# Side-chain changes in an antibody Fv modelled against RecA

The target is a sequence from the bacterial DNA recombination protein RecA: MYGEGISKVGELVDLGVTAGVVEKSGSWYSYNGERIGQGRDKAKEFLKLNGDMANAIEAAIRANAGLIAAKITVAPTADESDD

The starting antibody Fv is: VH: EVQLVQSGPELKKPGASVKVSCKASGYIFKRLLINWVRQAPGQGLEWMGWIDADTGKPTYADDFKGRFVFSLDTSVSTAYLQISSLKAEDTAVYYCERLLGPGNWGQGTLVTVSS VL: DIQVTQSPSSLSASVGDRVTITCITSTDIGIGFNWYQQKPGKVPKLLISGGYYLRPGVPSRFSGSGSGTDFTLTISSLQPEDVATYYCLQYYGTRDTFGQGTKVEIK

Backbone model:
């Protein structure tokens, strides 16, 4: 399963950027204002070596996806009972 | 905790050379990107460039291409800044900084170039 | 080449005043922007990174704002210990660039 772990970390950088959790400024990737690498490959390497940060990024991506999914399944309509 | 400890102050004559060291501890050296920053007396901060401790590849700011050389000794977790053909205007404090992460700075090394 | 213009070069203010320092870049750099504080005789300290991320241990009176080309550091209520020179740094591509610095003094 070791190859799958490396591939999963690579997906975290891309998914993180898409989810707005990983920020990109030119060639720099960052998380919470800390630069994690210049270029995608360096950012992946950094996350492989910093598992706590990789886990935090994954949790943030999942939280964003869950929030988006919840909003999609509850359409804002006139028949929705609000206060 | 990552620490960057720099070599002590240097007093040099014009035309000499100097080698400033920056020893890292508390982190895996090859995972560092070491930034070099200059501050002449009474002046602002100048970015000089960095060296990738994994590959040994330096990147220099335009004004620092030439007499300024970044290097490494991975066996002692140390980055170096070498300045050749010293001029009076090279008098400054030279800092190393950990680029990736929370922004750890060395204490600075004063290099004084005087006749 | 990305140019950074920091203003003002110096300012003098009273304790409790709101202080604003600006940096303008020649190119849209998104949020690739840091603010540093250098107290007299000390090494620089990172205050704010990524435009607005306040670093741990930095007092909440410091804040960063802006994106693109215009960036601002604000000290909401200036304190005596805030006497320092402040520098912005842009990071984009392969080069970093510091602003010229703003010296902040107490009247």
């Amino acid at each position: 399963m070791y190859g799958e772990g490396i591939s999963k970390v690579g997906e975290l950088v891309d998914l993180g950027v898409t989810a707005g959790v990983v920020e990109k400024s030119g060639s720099w990737y960052s998380y919470n204002g800390e630069r994690i690498g210049q270029g995608r490959d360096k950012a992946k390497e950094f996350l492989k070596l910093n598992g706590d940060m990789a886990n935090a990024i994954e949790a943030a991506i999942r939280a964003n996806a869950g929030l988006i999914a919840a909003k999609i399944t509850v359409a804002p309509t006139a028949d929705e009972s609000d206060d | 905790e990552v620490q960057l400890v720099q070599s002590g102050p240097e007093l040099k004559k014009p035309g000499a050379s100097v080698k400033v060291s920056c020893k890292a501890s508390g982190y895996i050296f090859k995972r560092l990107l070491i930034n070099w920053v200059r501050q002449a007396p009474g002046q602002g901060l100048e970015w000089m460039g960095w060296i990738d401790a994994d590959t040994g590849k330096p990147t220099y700011a335009d004004d620092f291409k030439g007499r300024f050389v970044f290097s490494l000794d991975t066996s002692v977790s140390t980055a170096y800044l070498q300045i050749s053909s010293l001029k009076a205007e090279d008098t400054a404090v030279y800092y190393c900084e950990r680029l990736l992460g929370p922004g750890n700075w060395g204490q600075g090394t004063l290099v004084t170039v005087s006749s | 080449d990305i140019q950074v213009t920091q203003s003002p070069s110096s300012l003098s203010a009273s304790v409790g005043d709101r202080v604003t320092i600006t940096c303008i870049t020649s190119t849209d750099i998104g949020i690739g922007f840091n603010w540093y504080q250098q107290k007299p005789g000390k090494v620089p300290k990172l205050l704010i990174s990524g435009g607005y991320y306040l670093r741990p241990g930095v007092p909440s009176r410091f804040s960063g704002s802006g994106s693109g080309t215009d960036f601002t550091l604000t000290i909401s209520s200036l304190q005596p210990e805030d006497v320092a020179t402040y520098y912005c740094l842009q990071y984009y591509g392969t080069r970093d660039t510091f602003g010229q610095g703003t010296k902040v003094e107490i009247k």

The site on the target comprises strand residues between Glu23 and Gln38, adjoining loops, and a helical face bearing Lys42, Glu45, Phe46 and Leu49. Residues are numbered sequentially along each chain, not by an antibody convention. All structures and outcomes here are computed; none is measured. Each variant is made from, and compared with, the reference, meaning the best design so far.

## Light-chain Tyr91 to Trp

This CDR-L3 change increases predicted affinity. Both rings lie against target Trp28 and Arg35, but tryptophan also packs against Ser25, and its backbone hydrogen bond goes to Trp28 instead of Ser25. The larger ring probably covers the strands more fully. Elsewhere, heavy-chain Pro102 gains contact with target Glu34, while light-chain Gly93 loses a bond to target Gln38. Trp91 enters the reference.

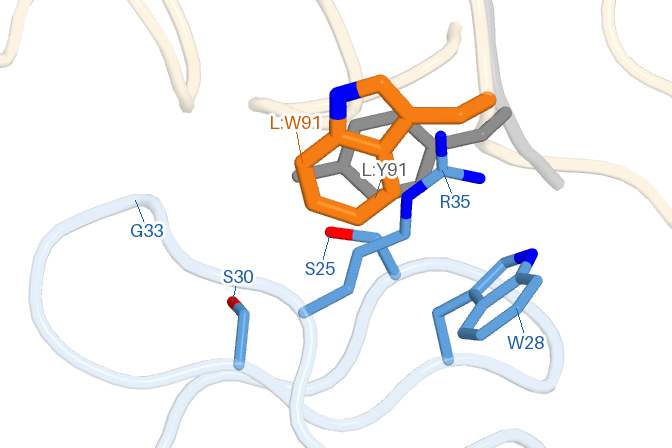
Light-chain Tyr91 (old side chain, gray) to Trp (new, orange), with target Ser25, Trp28 and Arg35 in blue. The close-ups each come from a single predicted structure, whose polar contacts are dashed; the discussion ignores those that don't recur across predictions.

## Light-chain Ile31 to Arg and Gly93 to Glu

Predicted binding is essentially unchanged, so the reference stands. In CDR-L1, Arg31 only grazes target Glu23, against which isoleucine packs. Glu93 keeps the backbone bond to target Trp28 and adds one to Gln38. Loss and gain may offset each other.

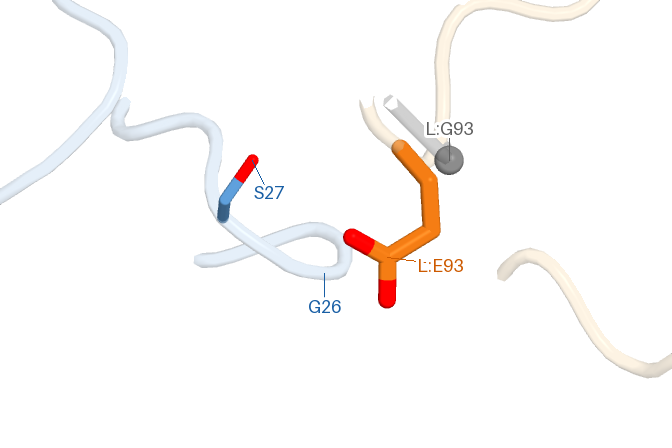
Light-chain Gly93 to Glu, beside target Gly26 and Ser27.

## Heavy-chain Leu99 to Phe

With phenylalanine at this CDR-H3 position, the variant ranks lower. The ring presses against target Trp28 and Arg35, which leucine scarcely reaches, but heavy-chain Pro102 leaves target Glu34. Aromatic bulk may displace the rest of the loop.

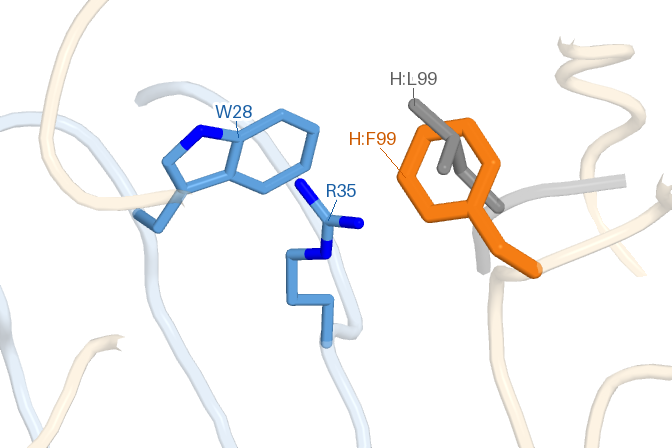
Heavy-chain Leu99 to Phe, with target Trp28 and Arg35.

## Light-chain Arg55 to Gln

Predicted binding is weaker after this CDR-L2 change. Arginine forms a salt bridge with target Glu34 and a hydrogen bond to the Asn32 backbone. Glutamine, shorter and neutral, holds neither, which probably explains the decline. The heavy-chain Pro102 contact also disappears.

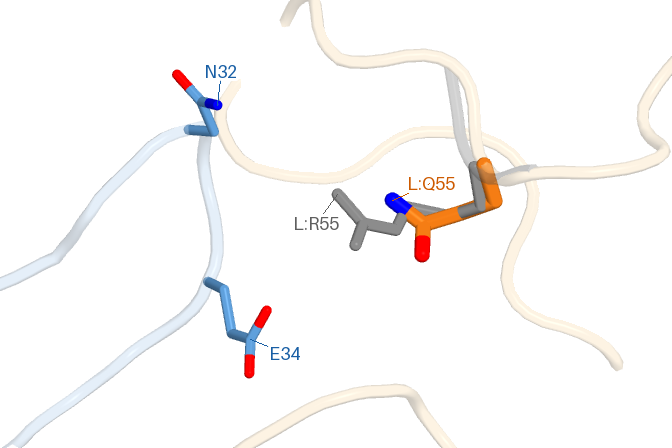
Light-chain Arg55 to Gln, with target Asn32 and Glu34.

## Heavy-chain Thr55 to Tyr, light-chain Ile31 to Asn and Thr94 to Asn

Together these changes increase predicted affinity, and all are carried forward. Asn31 adds a hydrogen bond to the existing packing against target Glu23, and Asn94 bonds to target Gln38, which threonine only brushes. Amides suit such polar partners. In CDR-H2, Tyr55 settles against target Lys42, although heavy-chain Asp54 loses its salt bridge to that lysine. The credit cannot be divided.

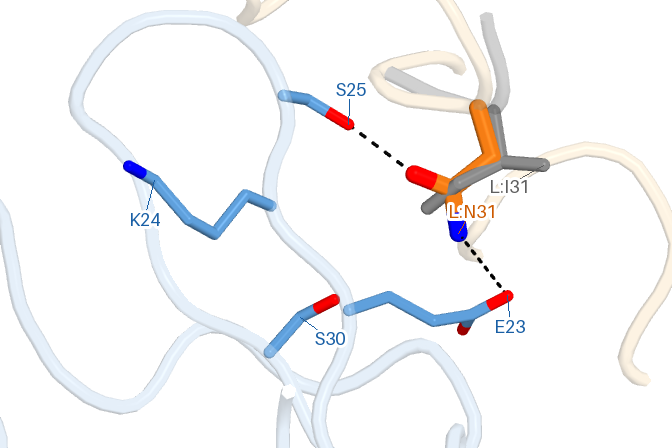
Light-chain Ile31 to Asn, with target Glu23, Lys24, Ser25 and Ser30.

## Light-chain Asn31 to Ile, Trp91 to Tyr and Asn94 to Thr

Restoring the starting light chain decreases predicted affinity. The side-chain bonds to target Glu23 and Gln38 vanish, as does the packing of position 91 against target Ser25. New heavy-chain contacts, Phe29 with target Phe46 and Arg31 with target Lys42, apparently do not compensate.

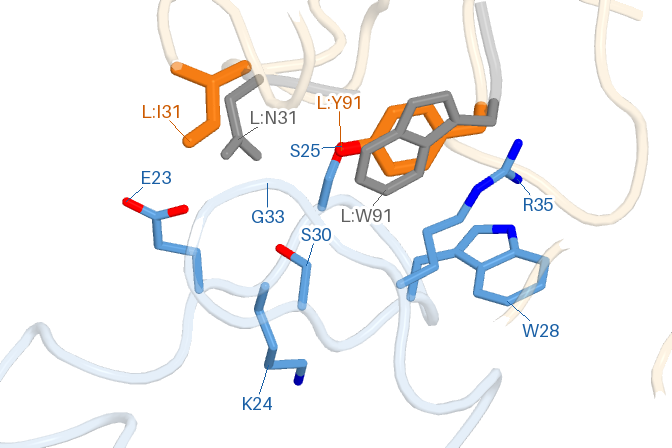
Light-chain Trp91 to Tyr and Asn31 to Ile, with target Glu23, Ser25, Trp28 and Arg35.

## Heavy-chain Leu99 to Glu and light-chain Arg55 to His

The variant ranks far lower. Glu99 gains a salt bridge with target Arg35, but His55 abandons target Asn32 and Glu34, and heavy-chain Pro102 again loses its contact. Removing Arg55 is already known to be costly in the model; a partly buried glutamate may add to that cost.

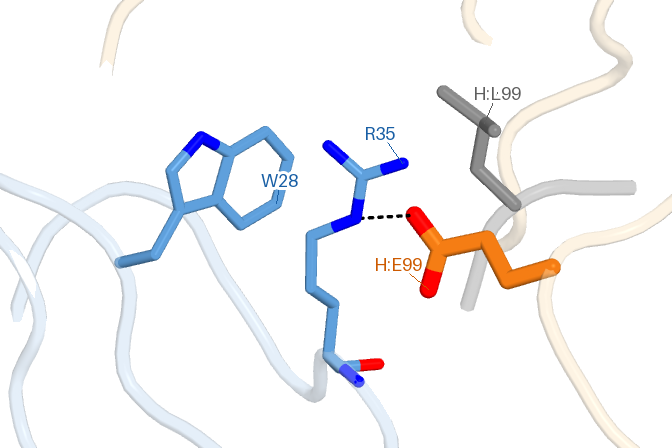
Heavy-chain Leu99 to Glu, with target Trp28 and Arg35.

## Light-chain Asn31 to Arg and Gly93 to Glu

The ranking hardly moves, and neither change is kept. Arg31 replaces asparagine's hydrogen bond and packing with a salt bridge to target Glu23. Glu93 adds contact with target Gly26 and bonds to Ser27 and Gln38. These interactions may only repay the cost of stripping water from charged groups.

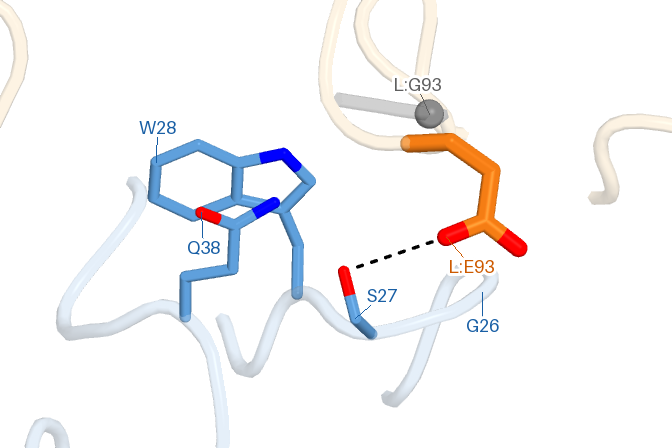
Light-chain Gly93 to Glu, with target Gly26, Ser27, Trp28 and Gln38.

## Heavy-chain Arg98 to Leu, light-chain Tyr53 to Lys and Arg55 to Ser

Predicted binding is much weaker. Tyr53 bonds to target Glu23 and covers Asn32 and Gly33, whereas lysine engages only Asn32. Ser55 makes none of arginine's contacts. The damage plausibly centres on CDR-L2, although position 98, which has no stable target contact in either form, could affect the shape of CDR-H3.

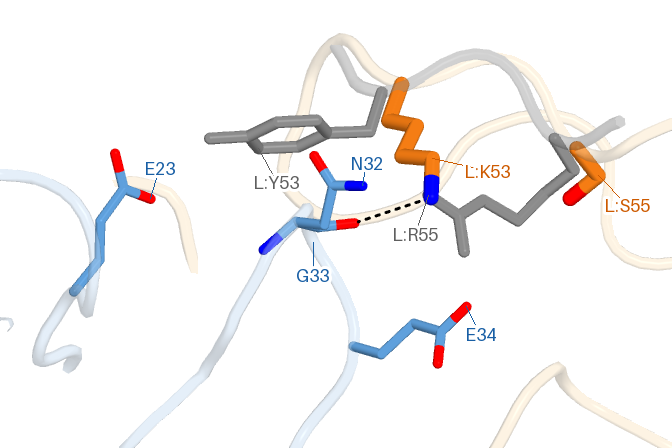
Light-chain Tyr53 to Lys and Arg55 to Ser, with target Glu23, Asn32, Gly33 and Glu34.

## Light-chain Ile29 to Asp

Aspartate at this CDR-L1 position decreases predicted affinity. Both residues merely skim target Ser25, so direct contacts do not explain the result. Light-chain Asn31 loses its bond to target Glu23, and several heavy-chain contacts shift, suggesting that isoleucine supports the loop's conformation.

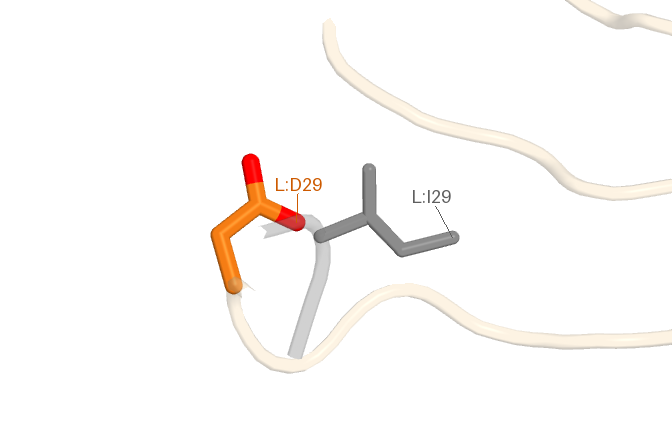
Light-chain Ile29 to Asp, with no target residue near enough to be drawn.

## Heavy-chain Asp52 to His, light-chain Ser49 to Glu and Gly50 to Val

This combination ranks far lower, and its placement on the target is too uncertain for contacts to be read. In the reference, Asp52 pairs with target Lys42, while framework Ser49 bonds to the backbone of target Gly33, with Gly50 close by. Lost charge pairing or crowding near Gly33 could be responsible.

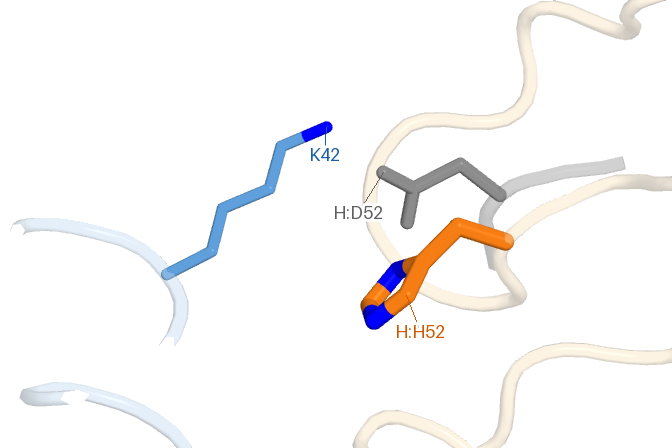
Heavy-chain Asp52 to His near target Lys42, with the variant superimposed on the reference pose.

## Heavy-chain Gly101 to Tyr and light-chain Gly93 to Tyr

Predicted binding is weaker with the two tyrosines. Tyr101 reaches target Phe46 and Tyr93 meets target Gly26, but the backbone-to-backbone bond between Gly101 and target Arg35 is lost, along with the heavy-chain Pro102 contact. Glycine may be what lets CDR-H3 approach the strand closely.

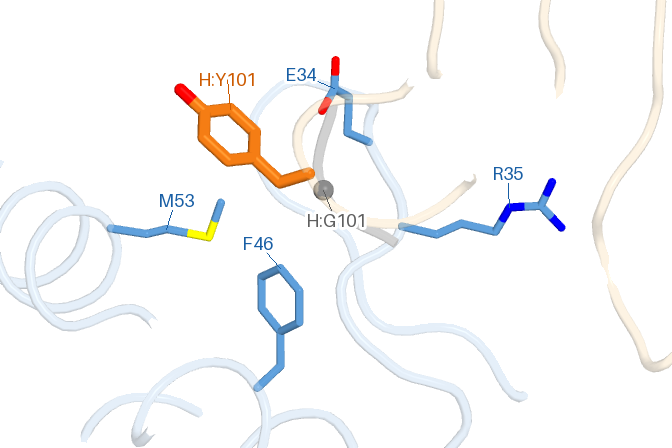
Heavy-chain Gly101 to Tyr, with target Glu34, Arg35, Phe46 and Met53.

## Heavy-chain Arg31 to Lys

This CDR-H1 change leaves predicted affinity about level and is not kept. Lysine, also long and positive, reproduces arginine's salt bridge with target Glu45 and its packing against Leu49. Heavy-chain Asp54 regains its bridge to target Lys42 without evident benefit.

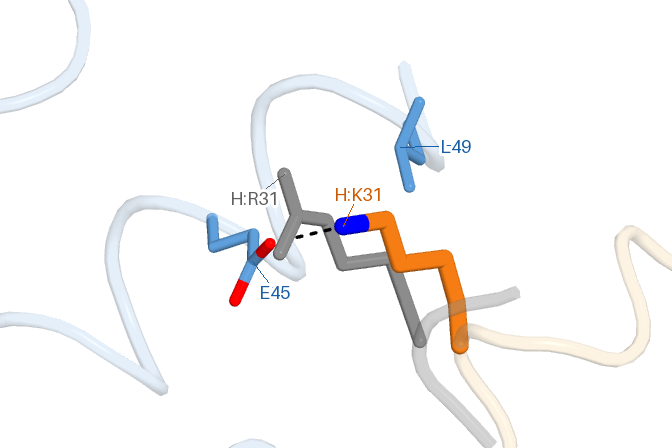
Heavy-chain Arg31 to Lys, with target Glu45 and Leu49.

## Heavy-chain Arg31 to Lys and light-chain Asp96 to Glu

Predicted binding is stronger, and the pair enters the reference. Lys31 still engages target Glu45 and Leu49, and Glu96 in CDR-L3 preserves aspartate's salt bridge with target Arg35. Since Lys31 alone is neutral, the gain points to Glu96 or to the combination. The longer acid may meet Arg35 with better geometry, although no new contact demonstrates this.

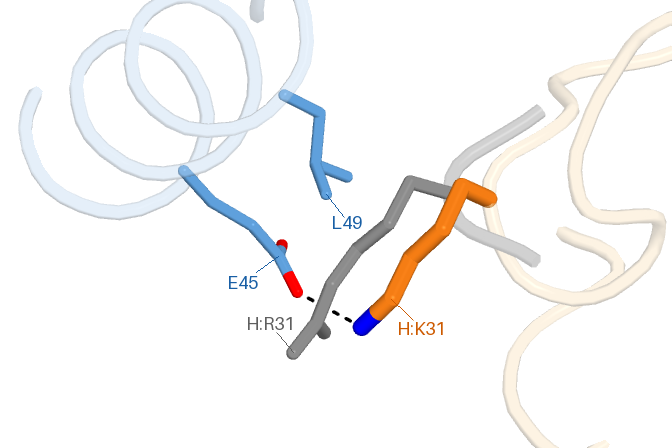
Heavy-chain Arg31 to Lys, beside target Glu45 and Leu49.

## Heavy-chain Asp52 to Glu and Gly101 to Pro

Predicted affinity decreases. Glu52 retains the salt bridge with target Lys42, but heavy-chain Asp54 loses its own. Proline, rigid and without an amide hydrogen, gives up glycine's backbone bond to target Arg35, and light-chain Arg55 releases the target Asn32 backbone. Either change could contribute.

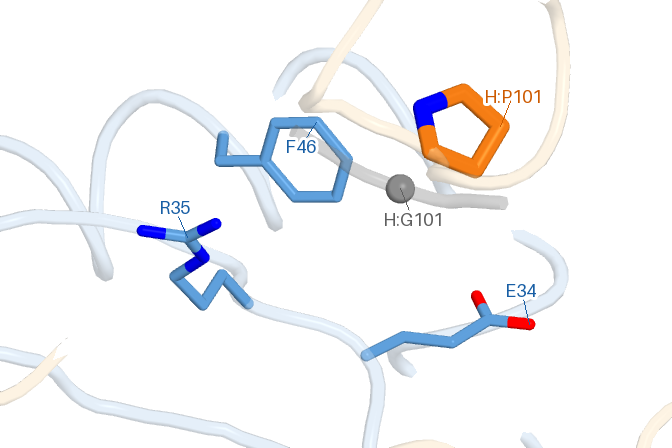
Heavy-chain Gly101 to Pro, with target Glu34, Arg35 and Phe46.

## Heavy-chain Leu99 to Ile

The variant ranks about level with the reference, which is retained. Isoleucine packs against target Trp28 and Arg35, where leucine only grazes Arg35. As with phenylalanine, more contact brings no gain, but this smaller side chain seems to fit without disturbing the loop.

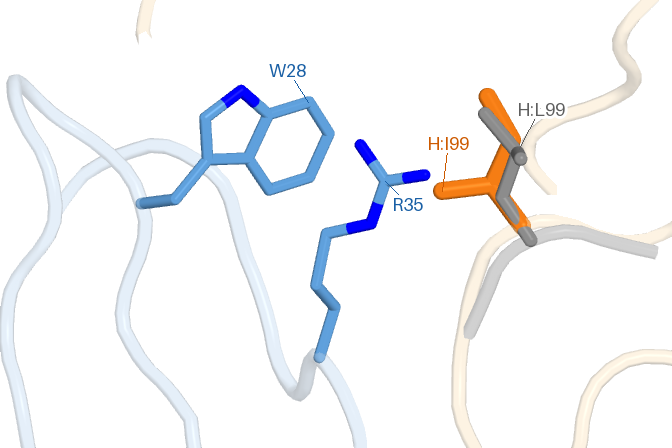
Heavy-chain Leu99 to Ile, with target Trp28 and Arg35.

## Heavy-chain Leu99 to Ile and light-chain Gly93 to Glu

Again predicted binding is little changed. Ile99 repeats its packing, while Glu93 adds contact with target Gly26 and bonds to both the side chain and backbone of Ser27. The bonds to target Trp28 and Gln38 come from the backbone of position 93, so glycine already supplies them.

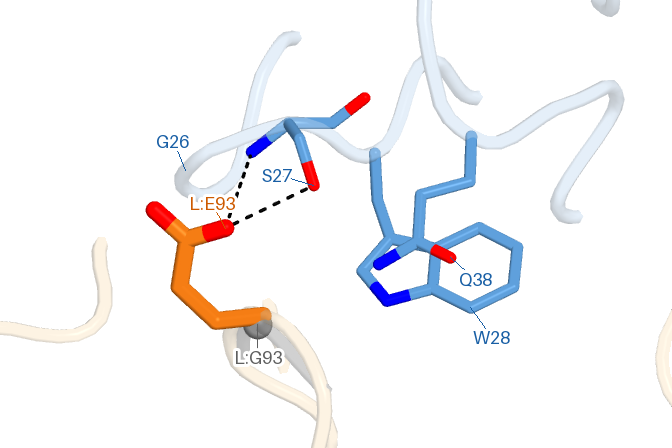
Light-chain Gly93 to Glu, with target Gly26, Ser27, Trp28 and Gln38.

## Heavy-chain Tyr55 to Thr, light-chain Gly30 to Glu and Gly93 to Glu

Predicted affinity holds roughly steady, and the reference stays. Glu30 reaches target Ser25 and the Gly26 backbone, where glycine has no lasting contact, and Glu93 again bonds to target Ser27. Neither Tyr55 nor Thr55 holds the target here, suggesting that the tyrosine is dispensable.

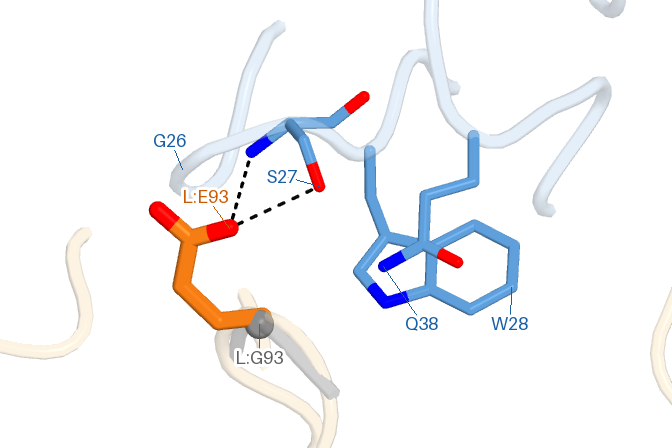
Light-chain Gly93 to Glu, shown with target Gly26, Ser27, Trp28 and Gln38.

## The resulting design

The best design carries heavy-chain Arg31 to Lys and Thr55 to Tyr, and light-chain Ile31 to Asn, Tyr91 to Trp, Thr94 to Asn and Asp96 to Glu. It ranks far higher than the starting Fv, and its interface is modelled with confidence.

Its sequence is: VH: EVQLVQSGPELKKPGASVKVSCKASGYIFKKLLINWVRQAPGQGLEWMGWIDADYGKPTYADDFKGRFVFSLDTSVSTAYLQISSLKAEDTAVYYCERLLGPGNWGQGTLVTVSS VL: DIQVTQSPSSLSASVGDRVTITCITSTDIGNGFNWYQQKPGKVPKLLISGGYYLRPGVPSRFSGSGSGTDFTLTISSLQPEDVATYYCLQWYGNRETFGQGTKVEIK

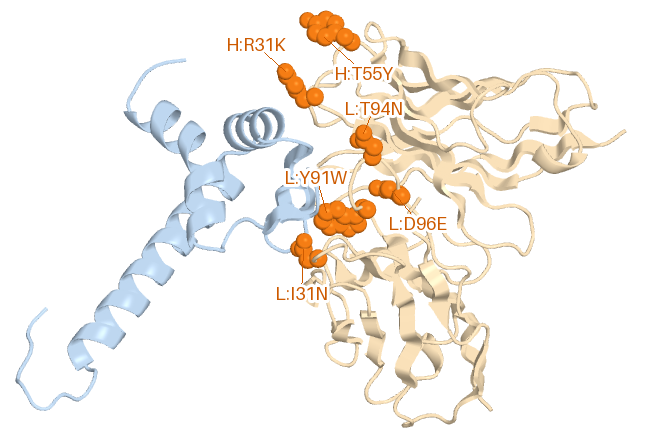
The final complex, with the target in pale blue, the Fv in pale orange and the changed side chains as orange spheres.

## What the predictions favor

The predictions favor aromatic and aliphatic cover for target Trp28 and Arg35, supplied by light-chain Trp91 and heavy-chain Leu33, Trp50 and Leu100. Around this core they favor complementary charges: light-chain Arg55 for target Glu34, light-chain Glu96 for Arg35, heavy-chain Asp52 for Lys42, and lysine or arginine at heavy-chain 31 for Glu45. Target Glu23 and Gln38 suit hydrogen-bond donors, here light-chain Asn31, Tyr53 and Asn94.

They disfavor removing light-chain Arg55, making light-chain Ile29 acidic, and enlarging heavy-chain Leu99 to phenylalanine. Heavy-chain Gly101 and the small light-chain residues 49 and 50 also appear best preserved, although they are changed only in combinations. Added glutamates facing target Gly26 and Ser27 are tolerated but bring no predicted gain.